The target is the hemerythrin-like domain-containing protein from Myxococcota, whose sequence is: MRHDIIQAHQQVGYLLEHLRQSDGAAREVFAGALAAAARVAHDAHRRVTHPVLAQDEEGRALVGHETALFEEMLWRLDELHLGQVTHAAYNAMQTAADGAIERWLRFVEDCVLPTYRHASRAAPVAPAAKISWY
The binder is a minibinder of 90 residues, and its starting sequence is: SDEERREAIARIREIVEQLIDAEDLSEEDAERFEELADDVEDNAGDRERLIEALKRLAAAASQQPAPSLPPLLDKLFAEVDALLRELENA

The predicted pose of the binder on its target:
Amino acid sequence: MRHDIIQAHQQVGYLLEHLRQSDGAAREVFAGALAAAARVAHDAHRRVTHPVLAQDEEGRALVGHETALFEEMLWRLDELHLGQVTHAAYNAMQTAADGAIERWLRFVEDCVLPTYRHASRAAPVAPAAKISWY
Amino acid sequence: SDEERREAIARIREIVEQLIDAEDLSEEDAERFEELADDVEDNAGDRERLIEALKRLAAAASQQPAPSLPPLLDKLFAEVDALLRELENA
């Protein structure tokens, strides 16, 4: 379950590195692939981290912010993928997409995952619970 | 030049064959990569069609999982990106 999150974020990071290195027609391919990988990652959060976080008001705020960052990231990537802009505007849109991806990645790493890990340990009998409920 | 283009396409074919031989591809994916490499070579003489063939190859490669950063995929992306950049500037 947590493995799905790690793999999905590794894929986003790998594709982001290639998007940053490209400045030609490959950019729209990597933008489309990033959007797909981001959807996989977000779907994994909806299954794994969000239900645990949504148990209190602070966690629900994290769920809402992750989703807002994901949605902004997704529509900026879709703009790059669809190729709807002039060549000169493409660099500005790529910079904005890169920033949106970075904000999403950092929020997940700095806020979502640490809070999820703490909440997963909130049944604080982890060492004693293995013994007591067997 | 045409010779430089053909040399780049040959390097891309070689990397694709190495990727297929590296054993992590399903039979279906291996056939897909063979067809994509064929499309690149078949369109070598048409700038616009070559660009689209290269995009399709890169898209398929980007769908391969990255459980670690595989060197063959990095080489493939680098060669495809370099050729796409050259074709756009032509």
Every structure and every binding effect described here is computed; none has been measured.

Will p.Asp81Tyr let the binder engage the target more strongly?

No, the variant is predicted to engage it less strongly, so the parent stays as it is. Asp81 sits on the binder's helix 4, where it lies against the target's Ser22 and Ala26. With tyrosine there, the model offers no reliable picture of the interface, so the new contacts can't be read. Tyrosine is much larger than aspartate, and a likely reason is that this spot has little room for it.

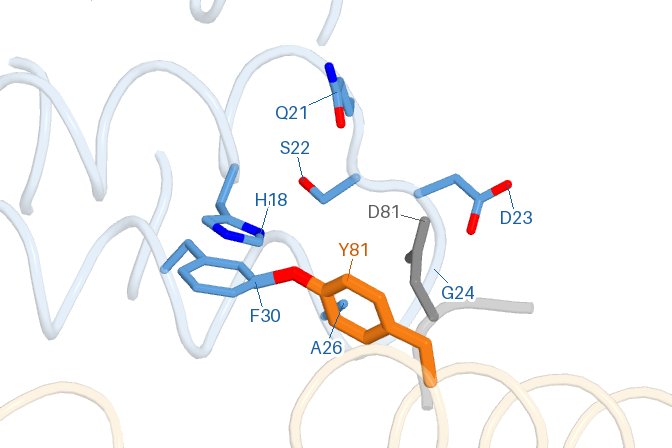
Close-up of p.Asp81Tyr, with the old side chain in gray, the new one in orange and target residues including His18, Ser22, Ala26 and Phe30 in blue. Here and below, any dashes link polar atoms that lie close in one sampled model; the text counts only contacts that most of the models share.

If we introduced p.Leu69Ile and p.Phe77Val together, should we expect the binder to improve?

No, expect a steep decline; the parent is kept. Both residues are on helix 4. In the parent, Leu69 rests on the target's Tyr14, while Phe77 reaches Tyr14, His18 and Phe30. The variant's pose is too uncertain to show what replaces those contacts. Valine is smaller than phenylalanine and has no aromatic ring, so it probably fills the space among those three target residues less well. Since the two changes came together, the predicted loss can't be pinned on either.

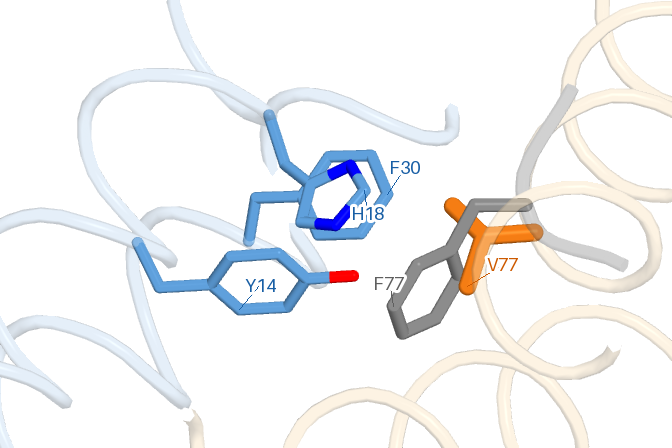
Close-up of p.Phe77Val, with the target's Tyr14, His18 and Phe30.

Does p.Val80Ile disrupt the binder's association with the target?

No, association is predicted to be promoted, and isoleucine 80 is carried into the new parent. Val80, on helix 4, has no lasting contact with the target; Ile80 just reaches the target's Val29. The whole binder also shifts. Ile51 now rests on Ala25, and the side chain of Ser62 hydrogen-bonds to the backbone of Ala33. In exchange, Lys55 and Glu88 no longer lie against Ala25, and the backbone hydrogen bond from Ala66 to Gln11 is gone. The slightly larger nonpolar side chain may help by meeting nonpolar Val29, though the shift makes its own share hard to judge.

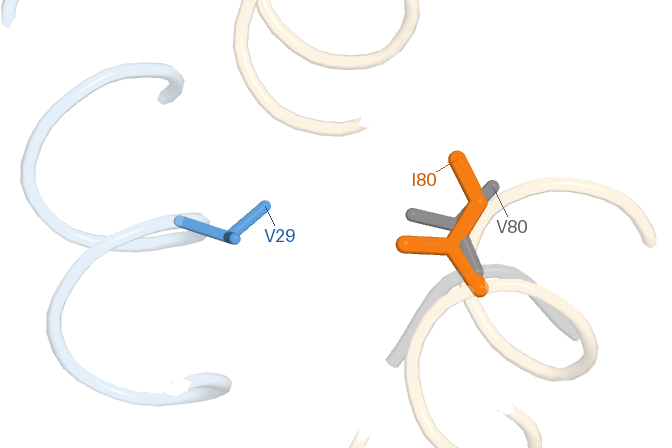
Close-up of p.Val80Ile near the target's Val29, with the old binder laid onto the new pose.

Will p.Ala58Val combined with p.Glu88Tyr let the binder engage the target more strongly?

No, far less strongly, according to the prediction, and the parent is unchanged. Ala58, on helix 3, comes just within reach of the target's Val29 and Ala33. Glu88, near the end of helix 4, uses its side chain to hydrogen-bond to the backbone of Ala25. No dependable pose emerges for the variant. Tyrosine lacks glutamate's negative charge and is bulkier, so the bond to Ala25 may well be lost, but valine at the close-fitting position 58 could be just as much to blame.

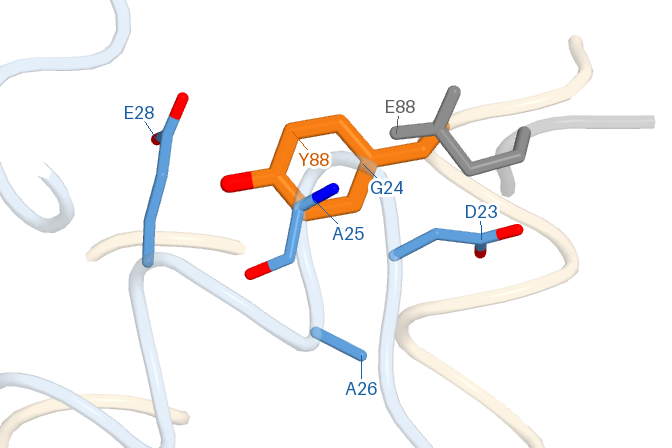
Close-up of p.Glu88Tyr, with the target's Asp23, Gly24, Ala25, Ala26 and Glu28 and the variant laid onto the earlier design's pose.

If we introduced p.Ile15Val, should we expect the binder to improve?

Yes, improvement is expected, and valine 15 joins the parent. Yet position 15 is on helix 1, and neither isoleucine nor valine touches the target. The one difference at the interface is that Glu88 now comes close to the target's Asp23, and two negative charges side by side should not help. The contacts therefore don't explain the predicted gain. An effect inside the binder is possible, but nothing here shows it.

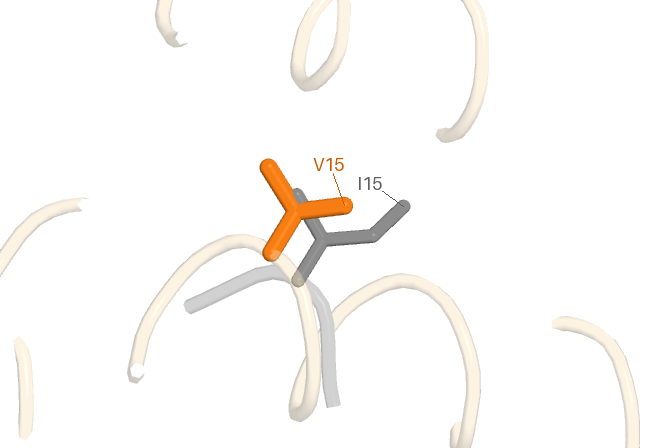
Close-up of p.Ile15Val on helix 1, with no target residue close enough to be drawn.

Does the pair p.Ser62Ala and p.Pro70Arg disrupt the binder's association with the target?

No, association is predicted to be promoted, and both changes enter the parent. On helix 3, Ser62 hydrogen-bonds to the backbone of the target's Ala33 and lies against Ala33 and Ala37. Ala62 gives up the hydrogen bond but keeps both of those neighbors. On helix 4, Pro70 has no steady contact, whereas Arg70 comes just within reach of Gln7 and Gln10. A small nonpolar residue plausibly suits the two target alanines, and a polar one the two glutamines, but the variant doesn't show which change matters more.

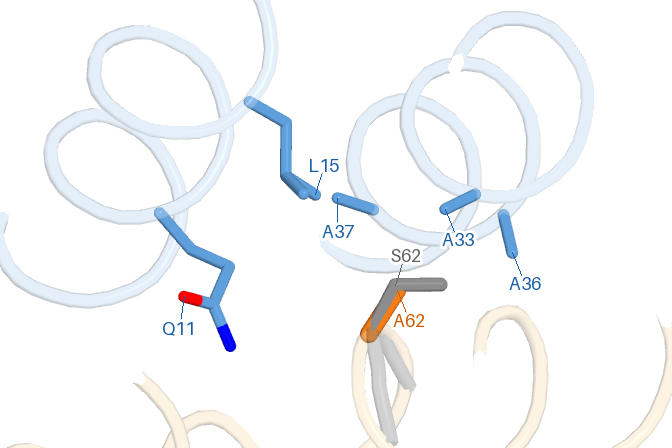
Close-up of p.Ser62Ala, with the target's Gln11, Leu15, Ala33, Ala36 and Ala37.

Will p.Leu84Lys let the binder engage the target more strongly?

No, far less strongly, by prediction, so leucine stays. Leu84, on helix 4, nestles against the target's Ala25, Ala26 and Val29. Lys84 keeps Ala26 and picks up Phe30, but loses Ala25 and Val29. Nearby, Asp81 also loses its hydrogen bond to His18. The likely problem is a positive charge placed in a nonpolar patch that leucine fills comfortably.

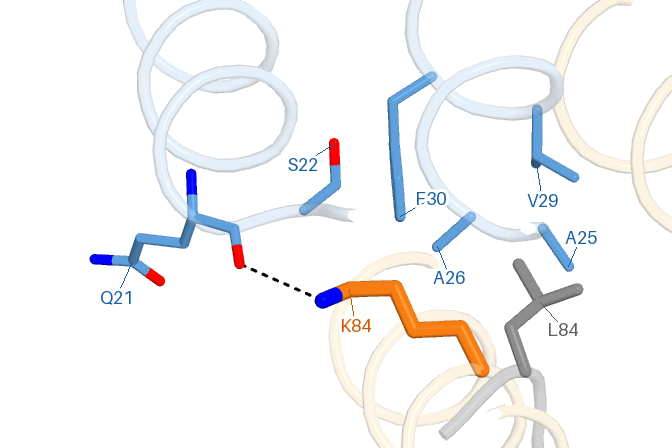
Close-up of p.Leu84Lys, with target residues including Ala25, Ala26, Val29 and Phe30.

If we introduced p.Pro65Lys, should we expect the binder to improve?

No, expect no meaningful change; the parent keeps its proline. Residue 65 is in the loop between helices 3 and 4, and both proline and lysine lie against the target's Val40. Around it, Glu88 regains a side-chain hydrogen bond to the backbone of Ala25, while Gln63 loses its contact with Val40. The carbon chain of lysine can probably cover Val40 about as well as proline does.

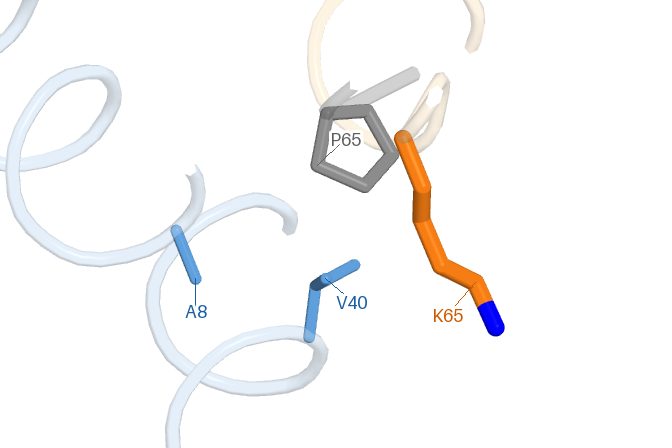
Close-up of p.Pro65Lys, with the target's Ala8 and Val40.

Does p.Asn62 in place of alanine, that is p.Ala62Asn, disrupt the binder's association with the target?

Yes, association is predicted to be severely disrupted, and alanine is retained. In the parent, Ala62 on helix 3 sits snugly against the target's Ala33 and Ala37. The asparagine variant has no trustworthy pose, so its contacts remain unknown. Asparagine is both larger and more polar than alanine, a probable poor match for two small nonpolar neighbors. Here a single change accounts for the whole predicted loss.

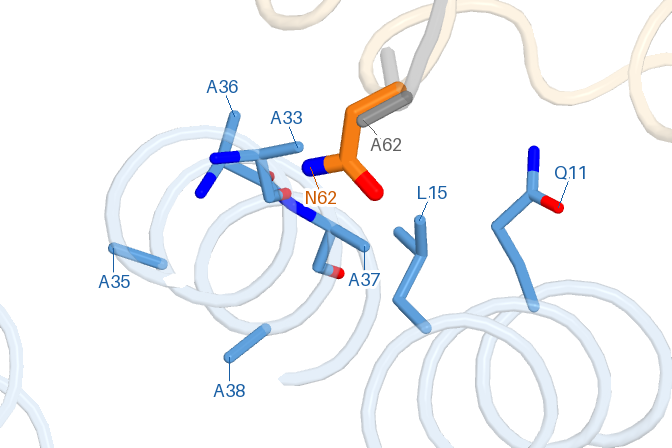
Close-up of p.Ala62Asn, with target residues including Gln11, Ala33, Ala36 and Ala37 and the variant laid onto the earlier design's pose.

Will p.Leu54Glu together with p.Ala58Gly let the binder engage the target more strongly?

No, the prediction is far weaker engagement, and the parent stands. Both positions are on helix 3, at the edge of contact with the target's Val29. Glu54 no longer reaches it, and Gly58 keeps Val29 but loses Ala33. The pose shifts too: Ile51 leaves Ala25, and Lys55 loses its contacts with His81. New contacts from Ala62 to Gln11, and from Arg70 and Asp74 to Tyr14, evidently don't make up for this. A charged glutamate near nonpolar Val29 is a plausible cause, but the glycine may contribute as well.

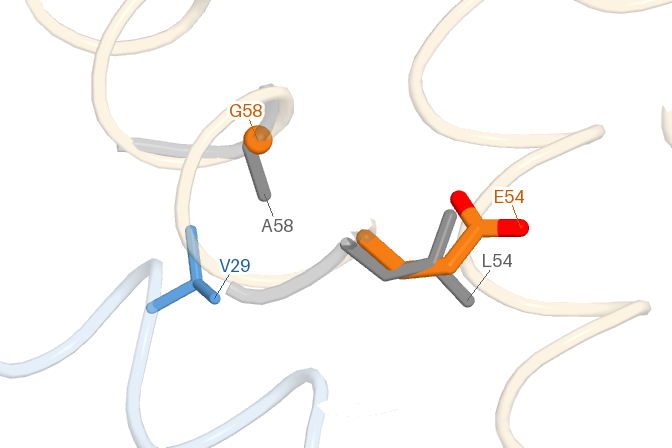
Close-up of p.Leu54Glu and p.Ala58Gly near the target's Val29, with the old binder laid onto the new pose.

If we introduced p.Ile51Tyr, should we expect the binder to improve?

No, expect a decline, so isoleucine remains. Ile51, on helix 3, rests on the target's Ala25. Tyr51 does more locally, touching Ala25, Glu28 and Val29 and hydrogen-bonding to Glu28. Elsewhere, though, Lys55 no longer lies against Glu28, Ala62 loses Ala37, and Asp74 loses its backbone hydrogen bond to Tyr14. The larger side chain perhaps gains its own contacts at its neighbors' expense.

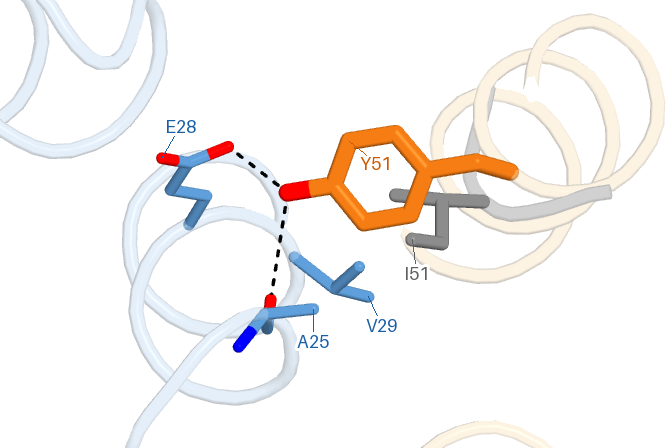
Close-up of p.Ile51Tyr, with the target's Ala25, Glu28 and Val29.

Does p.Gln63Glu disrupt the binder's association with the target?

No, association is predicted to be essentially unaffected, and the parent keeps glutamine. Residue 63, at the end of helix 3, lies against the target's Val40 with either side chain. The only other difference is a new contact between Pro65 and Gln7. Glutamine and glutamate are nearly the same size, which probably lets either cover Val40, and the added charge seems to matter little.

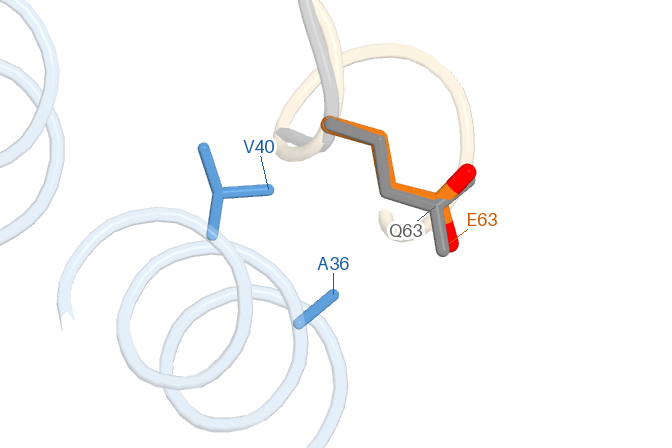
Close-up of p.Gln63Glu, with the target's Ala36 and Val40.

Will p.Pro67Leu and p.Asp74Ile, made together, let the binder engage the target more strongly?

No, about as strongly, the model suggests, and neither change is kept. Both residues are on helix 4. Leu67 stays against the target's Gln7 and adds a backbone hydrogen bond to it. Ile74 stays against Tyr14 but loses the backbone hydrogen bond that Asp74 makes there. Nonpolar isoleucine can still cover the ring of Tyr14, so the exchange looks roughly even, though two opposing effects could also be hidden in the pair.

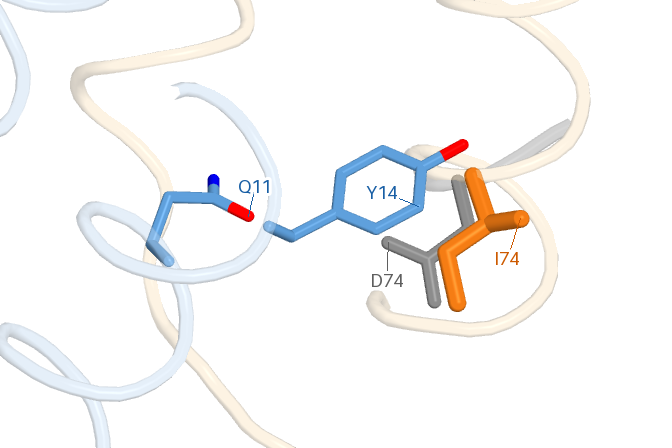
Close-up of p.Asp74Ile, with the target's Gln11 and Tyr14.

If we introduced p.Ala62Phe and p.Arg85Ser, should we expect the binder to improve?

No, expect a severe decline, and the parent is untouched. Ala62 fits against the target's Ala33 and Ala37, while Arg85, on helix 4, hydrogen-bonds through its side chain to the backbone of Gln21. The variant's placement can't be modelled with confidence. Phenylalanine is nonpolar like alanine but far bulkier, so crowding at position 62 is a fair guess. Serine is also much shorter than arginine and may not reach Gln21, so the blame stays shared.

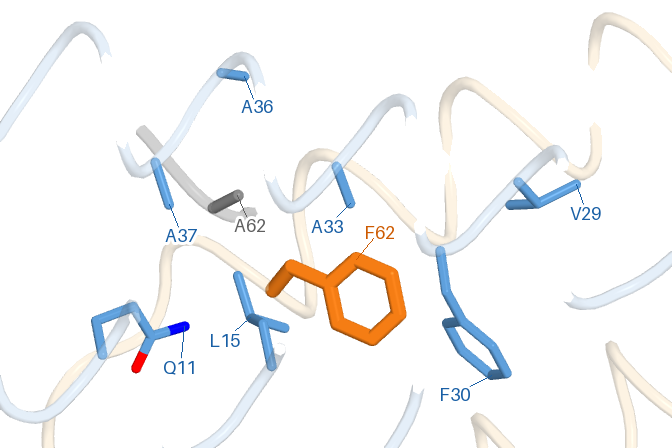
Close-up of p.Ala62Phe, with target residues including Leu15, Phe30, Ala33 and Ala37.

Does combining p.Leu54Phe with p.Arg70Glu disrupt the binder's association with the target?

No, association is predicted to be much the same, and the parent carries on unaltered. On helix 3, Phe54 stays at the edge of the target's Val29, just as Leu54 does. On helix 4, Glu70 still comes near Gln7 but no longer Gln10. Leu84 also loses its contact with Ala25. These edge positions make only light contact, which may be why swapping one nonpolar side chain for another, and even reversing a charge, costs so little.

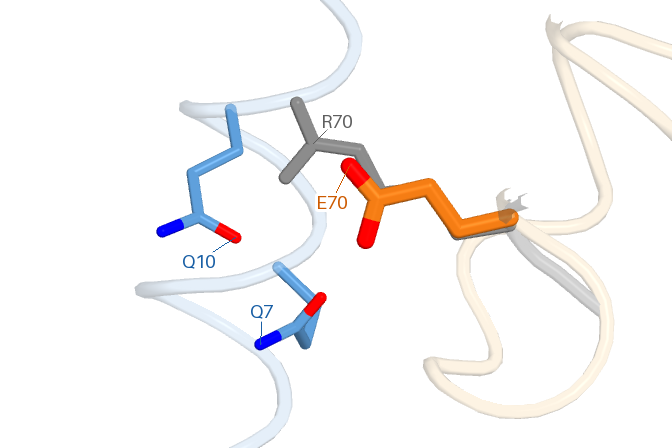
Close-up of p.Arg70Glu, with the target's Gln7 and Gln10.

Will p.Gln63Met let the binder engage the target more strongly?

No, about as strongly, by prediction, so glutamine stays. Met63 lies against the target's Val40, as Gln63 does. Gln64 gains a backbone hydrogen bond to Gln11 and Pro65 a contact with Gln7, while Asp81 loses its hydrogen bond to His18. Methionine is nonpolar and of similar length, so it probably covers Val40 in much the same way.

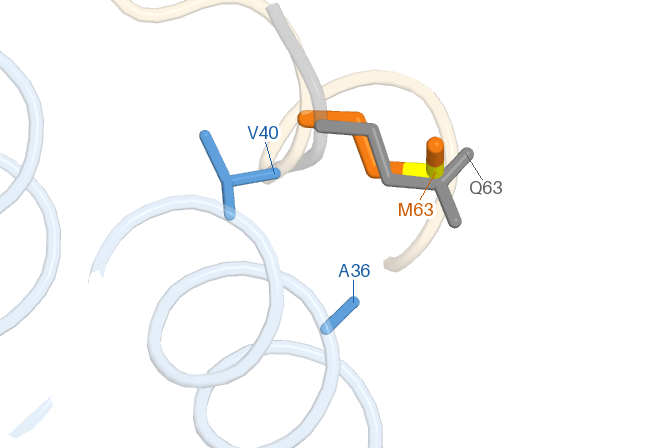
Close-up of p.Gln63Met, with the target's Ala36 and Val40.

If we introduced p.Ile80Phe, should we expect the binder to improve?

No, expect no meaningful change, and isoleucine is kept. On helix 4, Ile80 lightly meets the target's Val29 and Phe30; Phe80 meets only Phe30. Ala62 and Gln64 gain backbone hydrogen bonds to Gln11, Pro65 gains Gln7, and Asp74 loses its backbone hydrogen bond to Tyr14. Both side chains are nonpolar and sit at the margin, so the larger ring seems to bring no clear benefit.

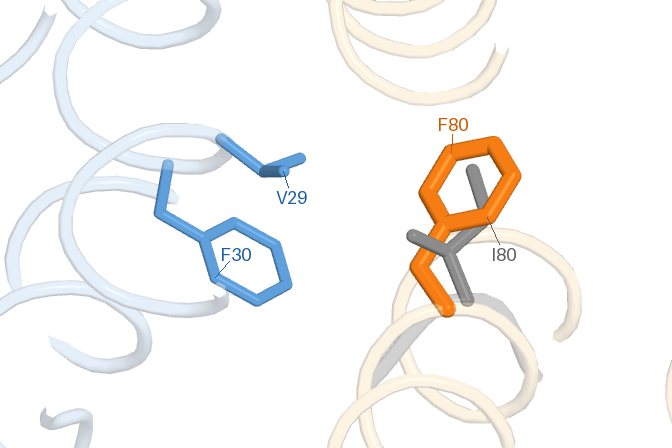
Close-up of p.Ile80Phe, with the target's Val29 and Phe30.

Does p.Asp74Ser disrupt the binder's association with the target?

No, association is predicted to be about the same, and aspartate remains. Ser74, on helix 4, still lies against the target's Tyr14 but lacks the backbone hydrogen bond that the parent makes at this position. Asp81 loses its hydrogen bond to His18, while Gln64 gains Gln11 and Pro65 gains Gln7. The negative charge of Asp74 is apparently not essential beside Tyr14.

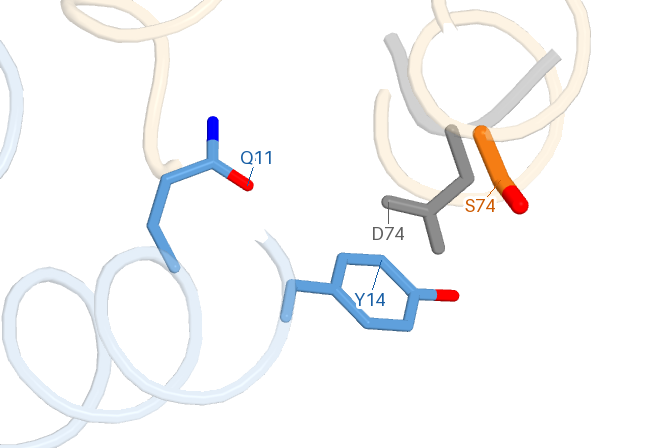
Close-up of p.Asp74Ser, with the target's Gln11 and Tyr14.

Will p.Phe77Gly with p.Asp81Glu let the binder engage the target more strongly?

No, far less strongly, the prediction says, and the parent is kept. On helix 4, Phe77 touches the target's Gln11, Tyr14, Leu15 and Phe30, and Asp81 lies against His18 and Phe30 while hydrogen-bonding to His18. The variant yields no pose worth reading. Glycine has no side chain to fill the space left by phenylalanine, which is probably a heavy loss, though the longer glutamate may add to it.

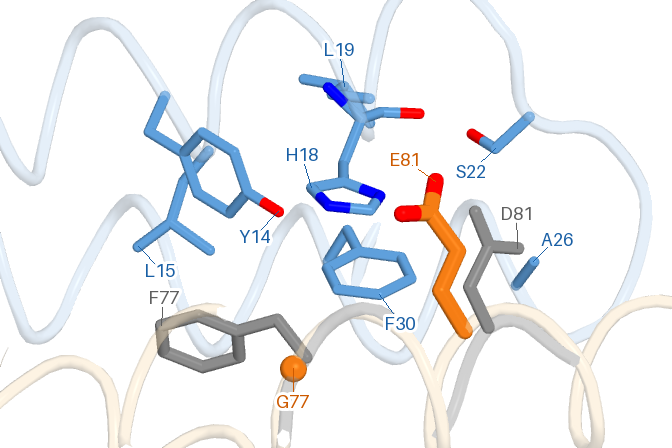
Close-up of p.Phe77Gly and p.Asp81Glu, with target residues including Tyr14, Leu15, His18 and Phe30 and the variant laid onto the earlier design's pose.

Which design comes out best overall? It is the last parent, which carries p.Ile15Val, p.Ser62Ala, p.Pro70Arg and p.Val80Ile and is predicted to bind far better than the starting design. Its sequence is: SDEERREAIARIREVVEQLIDAEDLSEEDAERFEELADDVEDNAGDRERLIEALKRLAAAAAQQPAPSLRPLLDKLFAEIDALLRELENA

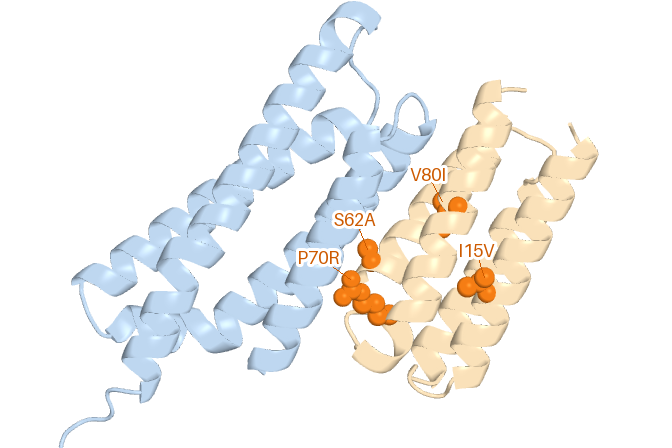
The whole final complex, with the target in pale blue, the binder in pale orange and the side chains that differ from the start as orange spheres.

What, then, does this target want from a binder? The predictions favor two helices, 3 and 4, laid against a largely nonpolar surface with a few polar partners at its rim. Position 62 calls for a small side chain beside Ala33 and Ala37: alanine serves, serine is workable, asparagine is costly, and phenylalanine fares badly in a pair. Position 84 wants nonpolar leucine against Ala25, Ala26 and Val29, not a charged lysine. Position 51 favors isoleucine over the bulkier tyrosine.

Phe77 looks like an aromatic anchor among Tyr14, Leu15 and Phe30, although both of its replacements were tested alongside another change. Asp81 is best left alone near His18: tyrosine is predicted to hurt, and glutamate has been tried only in a pair. Lys55, which forms a salt bridge with Glu28, and Arg85, which bonds to Gln21, seem worth keeping, but neither has been tested by itself.

Other places are more forgiving. Positions 63 and 65 accept varied side chains over Val40, and position 74 does so beside Tyr14. At position 80, isoleucine is favored over valine, with phenylalanine about equal to isoleucine. Above all, the predictions advise against putting charge or extra bulk where the binder meets the target's small nonpolar residues, and against counting contacts alone, since Tyr51 gains several and still loses ground.